Biochemist: The target is the Endospore appendages core domain-containing protein from Paenibacillus, with this sequence: MLASGRIFQRCGEAARIYYEAPDAPASAIVRIDNDTRCTMVVRIEQQRGRELGGTVEQGQQVSFAAPSLIRVKIECPGSSGICKGFYRIQLLR

The starting binder is a nanobody, numbered sequentially along its chain: QVQLQESGGGLVQAGGSLRLSCAASGSTSNIILMGWYRQAPGKQREFVAISVKEKLDYAGSVKGRFTISRDNAKNTVYLQMNSLEPEDTAVYYCNVFVMVDGYWGQGTQVTVSA

In silico complex, binder last:
């Protein structure tokens, strides 16, 4: 099962939720593509374990393995500009 | 495991300055992000400043007044806060990513009186 969509928000805006598990947490691979100059900070909330994530710089694509994914949030630090890209969440079984 | 120790908060009058520190200890190989966030009562936690490699980013509301810096030998990140305003009043949190693992400090209170 795949969830995907565009990332579109202002740089400096509060973190935005792009995925939220409907019921139980799932094992997933989260891929983030950054098409903007703002750094993306990816925050992956899990039911068990600590927050996962990291940074995705301009023009990068980064994948994260999340054993018990609940939520994917993205924030784009900075004072101005548009933060855009694409997310793909591959749910595993 | 990684432990974060924040310090430097307090009460200050508008126009004053404070310097926050956050020291990371433990399994601190491969720190990729060190940064500062803040949360005022009744509001969401918001971005203040981050350091990723050589890149520094600031929230628009603090740019020009706050400066983030790092001492990589001590795994410590600082936030120099100048020209403080009452709206800067919040609990300030240190955030660190070591590889893909995120860590948050306990928070340090900053109160700016008019």
């Amino acid at each position: 099962m795949l969830a995907s969509g565009r990332i579109f928000q202002r740089c400096g805006e509060a973190a935005r939720i792009y995925y939220e598990a409907p019921d139980a947490p799932a094992s997933a691979i989260v891929r983030i593509d950054n098409d903007t100059r703002c750094t993306m900070v990816v925050r992956i909330e899990q039911q068990r374990g600590r927050e996962l994530g990291g940074t995705v710089e301009q023009g990068q694509q980064v994948s994260f393995a999340a054993p018990s994914l609940i939520r994917v949030k993205i924030e784009c630090p900075g004072s101005s500009g548009i933060c855009k890209g694409f997310y793909r969440i591959q749910l595993l079984r | 495991q990684v432990q974060l120790q924040e310090s430097g908060g307090g009460l200050v009058q508008a126009g004053g300055s404070l310097r926050l520190s956050c020291a990371a200890s433990g399994s601190t190989s491969n720190i990729i992000l060190m940064g500062w966030y803040r949360q005022a009562p009744g509001k969401q936690r918001e971005f203040v400043a981050i350091s990723v490699k050589e890149k520094l980013d600031y929230a628009g509301s603090v740019k020009g007044r706050f400066t983030i810096s790092r001492d990589n030998a001590k795994n410590t990140v600082y936030l120099q806060m100048n020209s403080l305003e009452p709206e800067d009043t919040a609990v300030y949190y240190c955030n660190v990513f070591v590889m893909v693992d995120g860590y948050w400090g306990q928070g340090t209170q900053v109160t700016v009186s008019a």

Structural biologist: Every structure and binding outcome here is computed rather than measured.

Biochemist: What does Tyr103→Asn do in the nanobody's CDR3?

Structural biologist: It brings a large predicted loss against the starting design, our reference. Tyr103 lies against the target's Arg50, whereas the variant cannot be placed reliably. A broad ring may suit arginine's flat, charged end better than a small amide does.

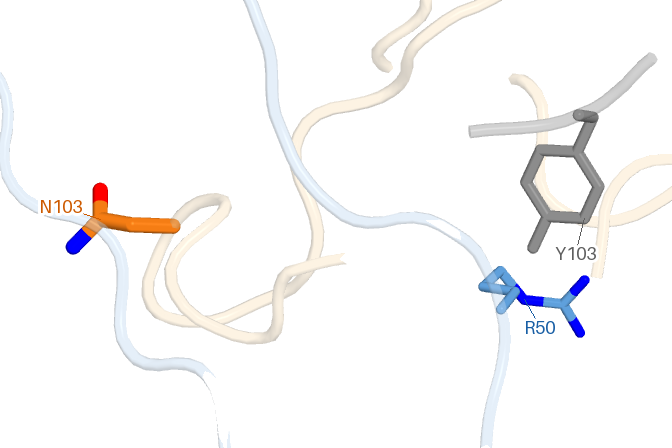
Tyr103→Asn near target Arg50, with the variant overlaid on the earlier pose, the old side chain gray, the new one orange and target residues blue. Here and below, any dashes link polar atoms that lie close in one sampled model; only those that persist from model to model count as bonds in the text.

Biochemist: And Asp101→Gly, in the same loop?

Structural biologist: Predicted affinity is much lower. Asp101 also rests against the target's Arg50, and with glycine the binding pose is uncertain. Removing the side chain may make the loop too flexible.

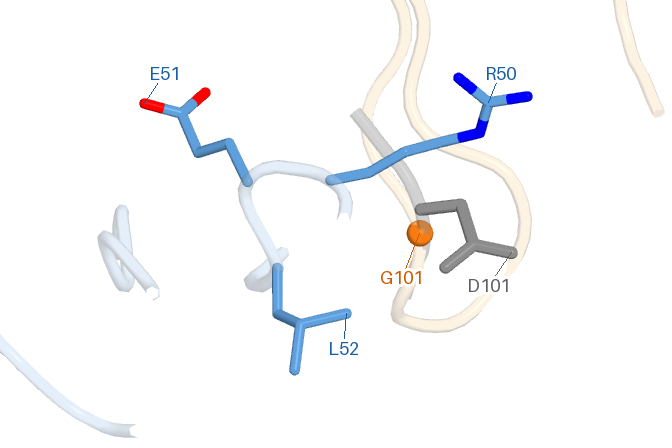
Asp101→Gly with target Arg50, Glu51 and Leu52.

Biochemist: What about Tyr103→Leu?

Structural biologist: That is computed to be strongly unfavorable. Leucine keeps no consistent contact with the target, and the binder's Gln1 loses its hydrogen bond to target Arg50. Hydrophobicity alone apparently cannot replace tyrosine.

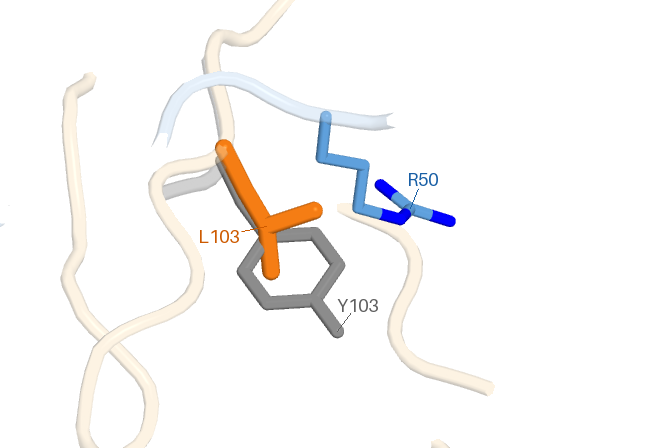
Tyr103→Leu with target Arg50.

Biochemist: How does Asp57→Ile fare in CDR2?

Structural biologist: It gives a predicted gain and becomes the reference. Both side chains sit against the target's Pro77, so the partner is unchanged. Proline's nonpolar ring plausibly suits isoleucine better than a carboxylate, which is costly to take out of water.

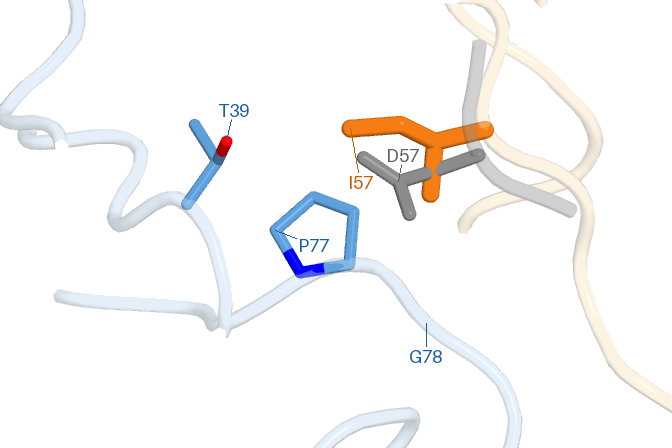
Asp57→Ile with target Thr39, Pro77 and Gly78.

Biochemist: With Ile57 in place, what does Phe97→Leu do in CDR3?

Structural biologist: It comes out behind in the prediction. Phe97 spans the target's Arg43, Leu52, Gly53 and Gly54, while leucine reaches only the glycines. Glycines leave a strand's backbone exposed, and a flat ring probably covers that surface and its surroundings better.

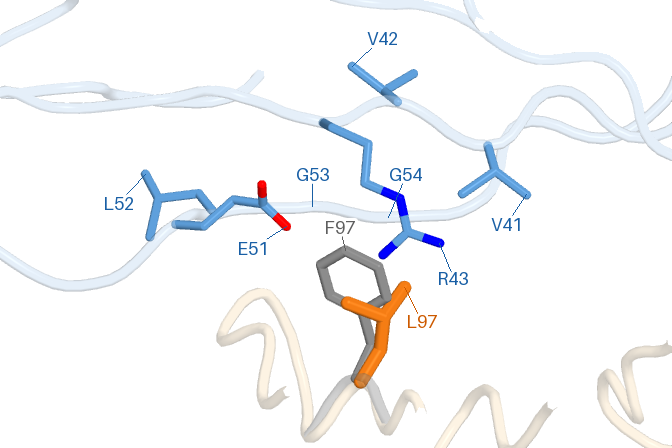
Phe97→Leu with target Val41, Arg43, Leu52, Gly53 and Gly54.

Biochemist: And Ile50→Leu in CDR2?

Structural biologist: The mutation is predicted to be harmless, but with no gain the reference stays. Either isomer meets the target's Pro77, so the exact branching seems unimportant.

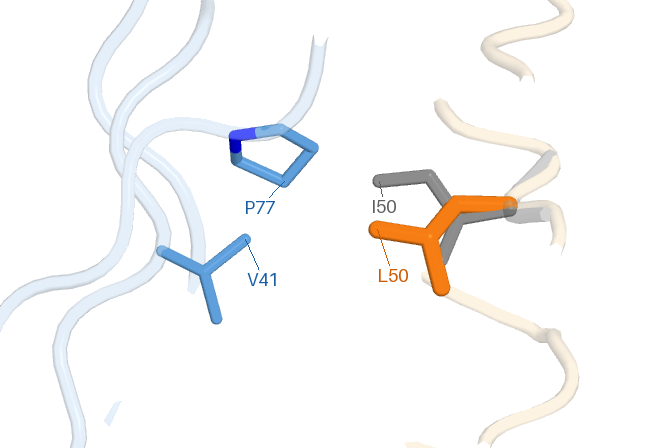
Ile50→Leu with target Val41 and Pro77.

Biochemist: What happens with Val100→Ile in CDR3?

Structural biologist: Predicted affinity is about the same. Isoleucine keeps valine's backbone hydrogen bond to target Gly53 and its contact with Phe64. It also reaches target Leu52, without evident benefit, so Val100 stays.

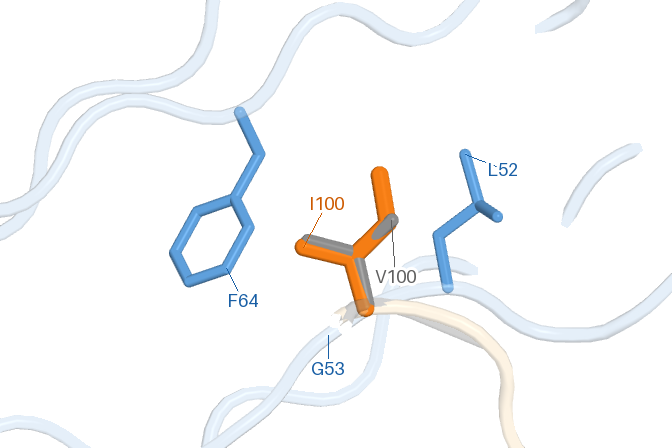
Val100→Ile with target Leu52, Gly53 and Phe64.

Biochemist: And next door, Asp101→Leu?

Structural biologist: It comes out level in the prediction and is not kept. Aspartate's contact with target Arg50 gives way to glancing contacts with Arg50, Glu51 and Leu52. The negative charge therefore looks dispensable, which fits the idea that glycine's problem is flexibility.

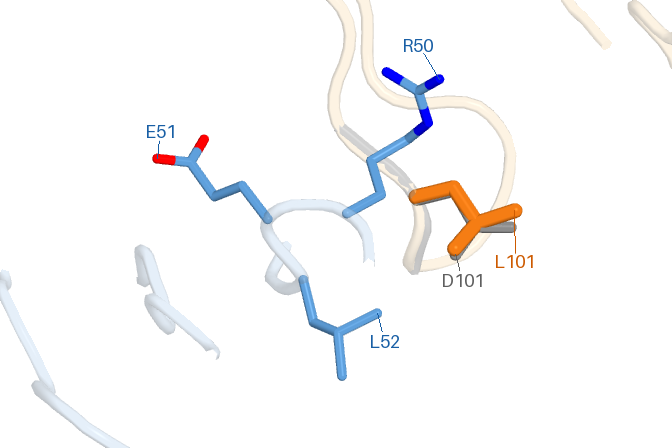
Asp101→Leu with target Arg50, Glu51 and Leu52.

Biochemist: How about Met99→Leu, also in CDR3?

Structural biologist: That is computed to be neutral, and Met99 stays. Both residues only graze the target's Gly53, so there is probably little to disturb.

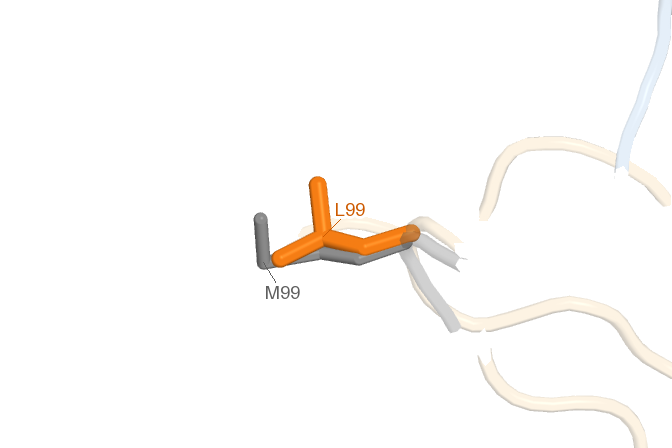
Met99→Leu, with no target residue near enough to draw.

Biochemist: What does Tyr103→Leu do now that the reference carries Ile57?

Structural biologist: It is again predicted to be harmful, though less severely. Here tyrosine both lies against target Arg50 and hydrogen-bonds to it, and leucine keeps only the packing. The binder's Phe97 also loses contact with target Leu52, and its Asp101 with Arg50, suggesting that tyrosine helps seat the loop.

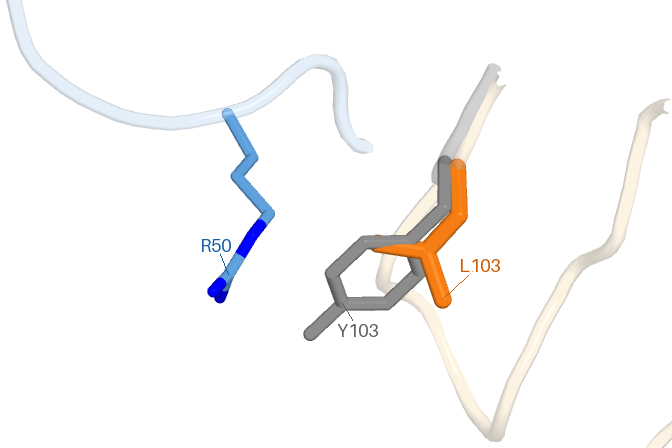
Tyr103→Leu with target Arg50.

Biochemist: And Tyr58→Leu in CDR2?

Structural biologist: The prediction shows no real change, so the reference stands. Tyrosine just brushes the target's Gly78 and Ser79, and leucine just Gly78. The ring seems to contribute little at this edge.

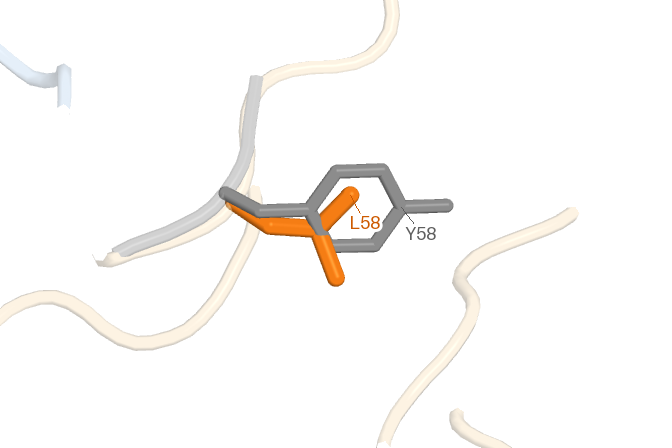
Tyr58→Leu, with no target residue near enough to draw.

Biochemist: What about Tyr58→Phe?

Structural biologist: This is also predicted to be harmless, and is not adopted. Phenylalanine skims the same target residues, Gly78 and Ser79, so the hydroxyl appears unnecessary too.

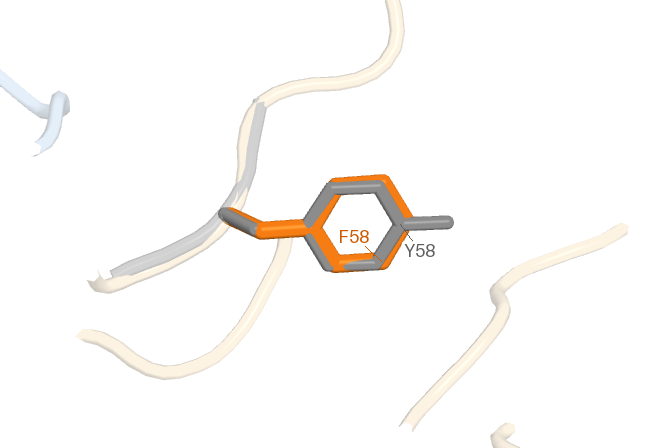
Tyr58→Phe, with no target residue near enough to draw.

Biochemist: How does Gly102→Ser fare in CDR3?

Structural biologist: It comes out ahead in the prediction and joins Ile57 in the reference. Glycine offers only a backbone hydrogen bond to target Glu51. Serine keeps that, nestles against Glu51 and adds hydrogen bonds to both Glu51 and Arg43. A hydroxyl can donate and accept, which probably suits this oppositely charged pair. Meanwhile the binder's Phe97 trades target Leu52 for Val41, which the binder's Leu33 largely releases.

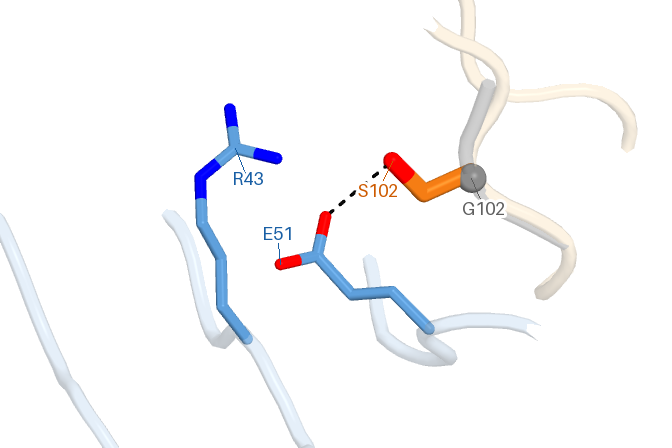
Gly102→Ser with target Arg43 and Glu51.

Biochemist: From there, what does Val52→Trp do in CDR2?

Structural biologist: Predicted affinity is lower. Valine contacts the target's Thr55, and tryptophan extends to Thr39 and Glu57 as well, but the binder's Lys55 loses its hydrogen bond to Thr39. The bulky ring may crowd a polar patch better served by lysine.

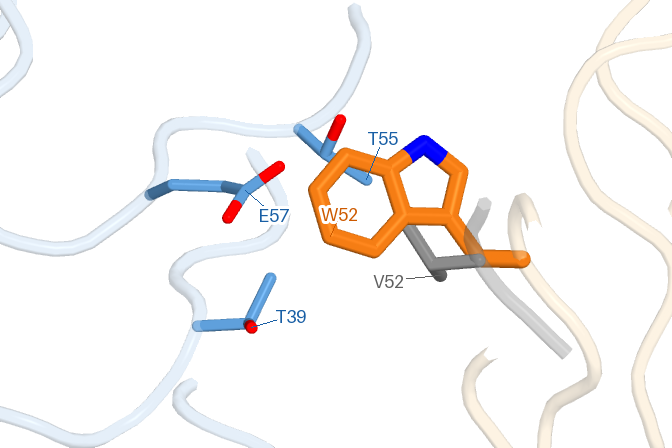
Val52→Trp with target Thr39, Thr55 and Glu57.

Biochemist: And Phe97→Asp?

Structural biologist: The result is a large predicted loss. Aspartate forms a salt bridge with target Arg43, but of the ring's other partners, Val41, Gly53 and Gly54, it keeps only Gly53. The binder's Leu33 regains target Val41, while its Tyr37 loses a hydrogen bond to Arg43. As with leucine, reduced coverage is a likely cause, and the charge pairing does not compensate.

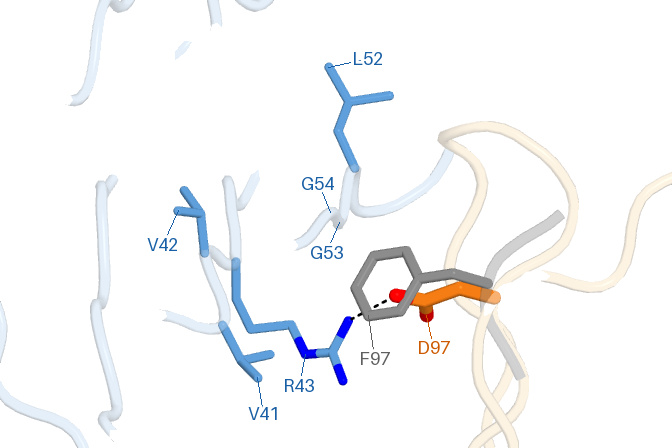
Phe97→Asp with target Val41, Arg43, Gly53 and Gly54.

Biochemist: What does Leu33→Met do in CDR1?

Structural biologist: It is computed to be neutral, so Leu33 stays. Leucine only grazes the target's Val41 and Thr55. Methionine settles against Thr55, as does the binder's Phe97, but these added contacts bring no apparent advantage.

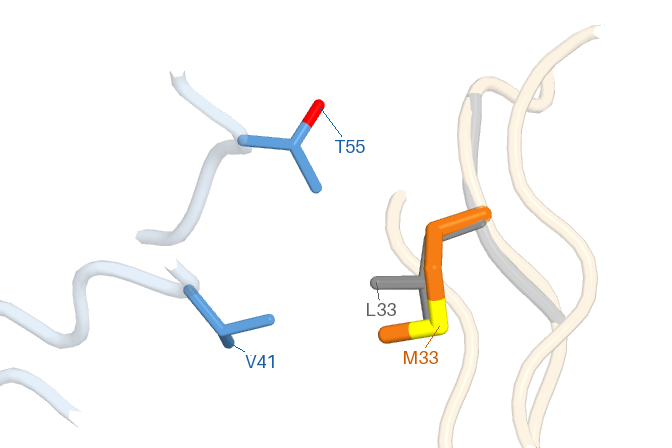
Leu33→Met with target Val41 and Thr55.

Biochemist: Which design is best overall?

Structural biologist: The one carrying Asp57→Ile + Gly102→Ser, which comes out far ahead of the start, with a confidently predicted interface. Its sequence is: QVQLQESGGGLVQAGGSLRLSCAASGSTSNIILMGWYRQAPGKQREFVAISVKEKLIYAGSVKGRFTISRDNAKNTVYLQMNSLEPEDTAVYYCNVFVMVDSYWGQGTQVTVSA

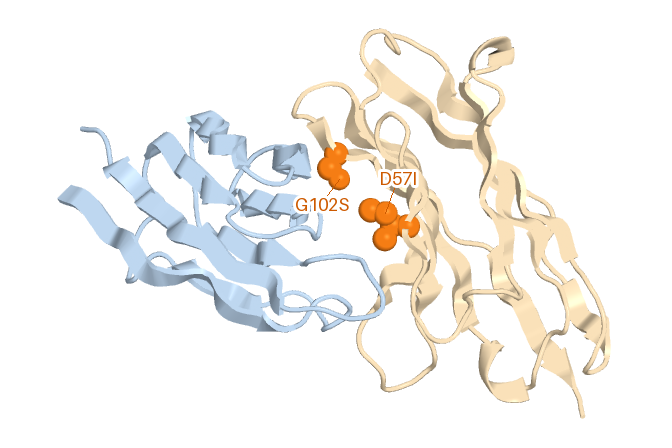
The whole final complex, with the target pale blue, the binder pale orange and the side chains that differ from the start as orange spheres.

Biochemist: So what does this target want from a binder?

Structural biologist: The predictions favor a CDR3 laid along the target's Arg50 to Gly54 stretch, with backbone hydrogen bonds from binder positions 100 and 102. They favor phenylalanine at 97 over the exposed glycines, serine at 102 between target Arg43 and Glu51, and tyrosine at 103 against Arg50. In CDR2, they favor aliphatic residues at 50 and 57 against target Pro77, and a compact one at 52, leaving the binder's Lys55 room to reach target Thr39 and Glu57.

The binder's Tyr37, Asn95 and Trp104 also engage target Arg43, and its Phe47 meets Pro77 and Gly78, but no trial tests them. Binder positions 33, 58 and 99 tolerate the substitutions tried, and 100 accepts valine or isoleucine. The predictions argue against replacing the rings at 97 or 103 with smaller side chains, even for a salt bridge, against glycine at 101, and against tryptophan's bulk at 52.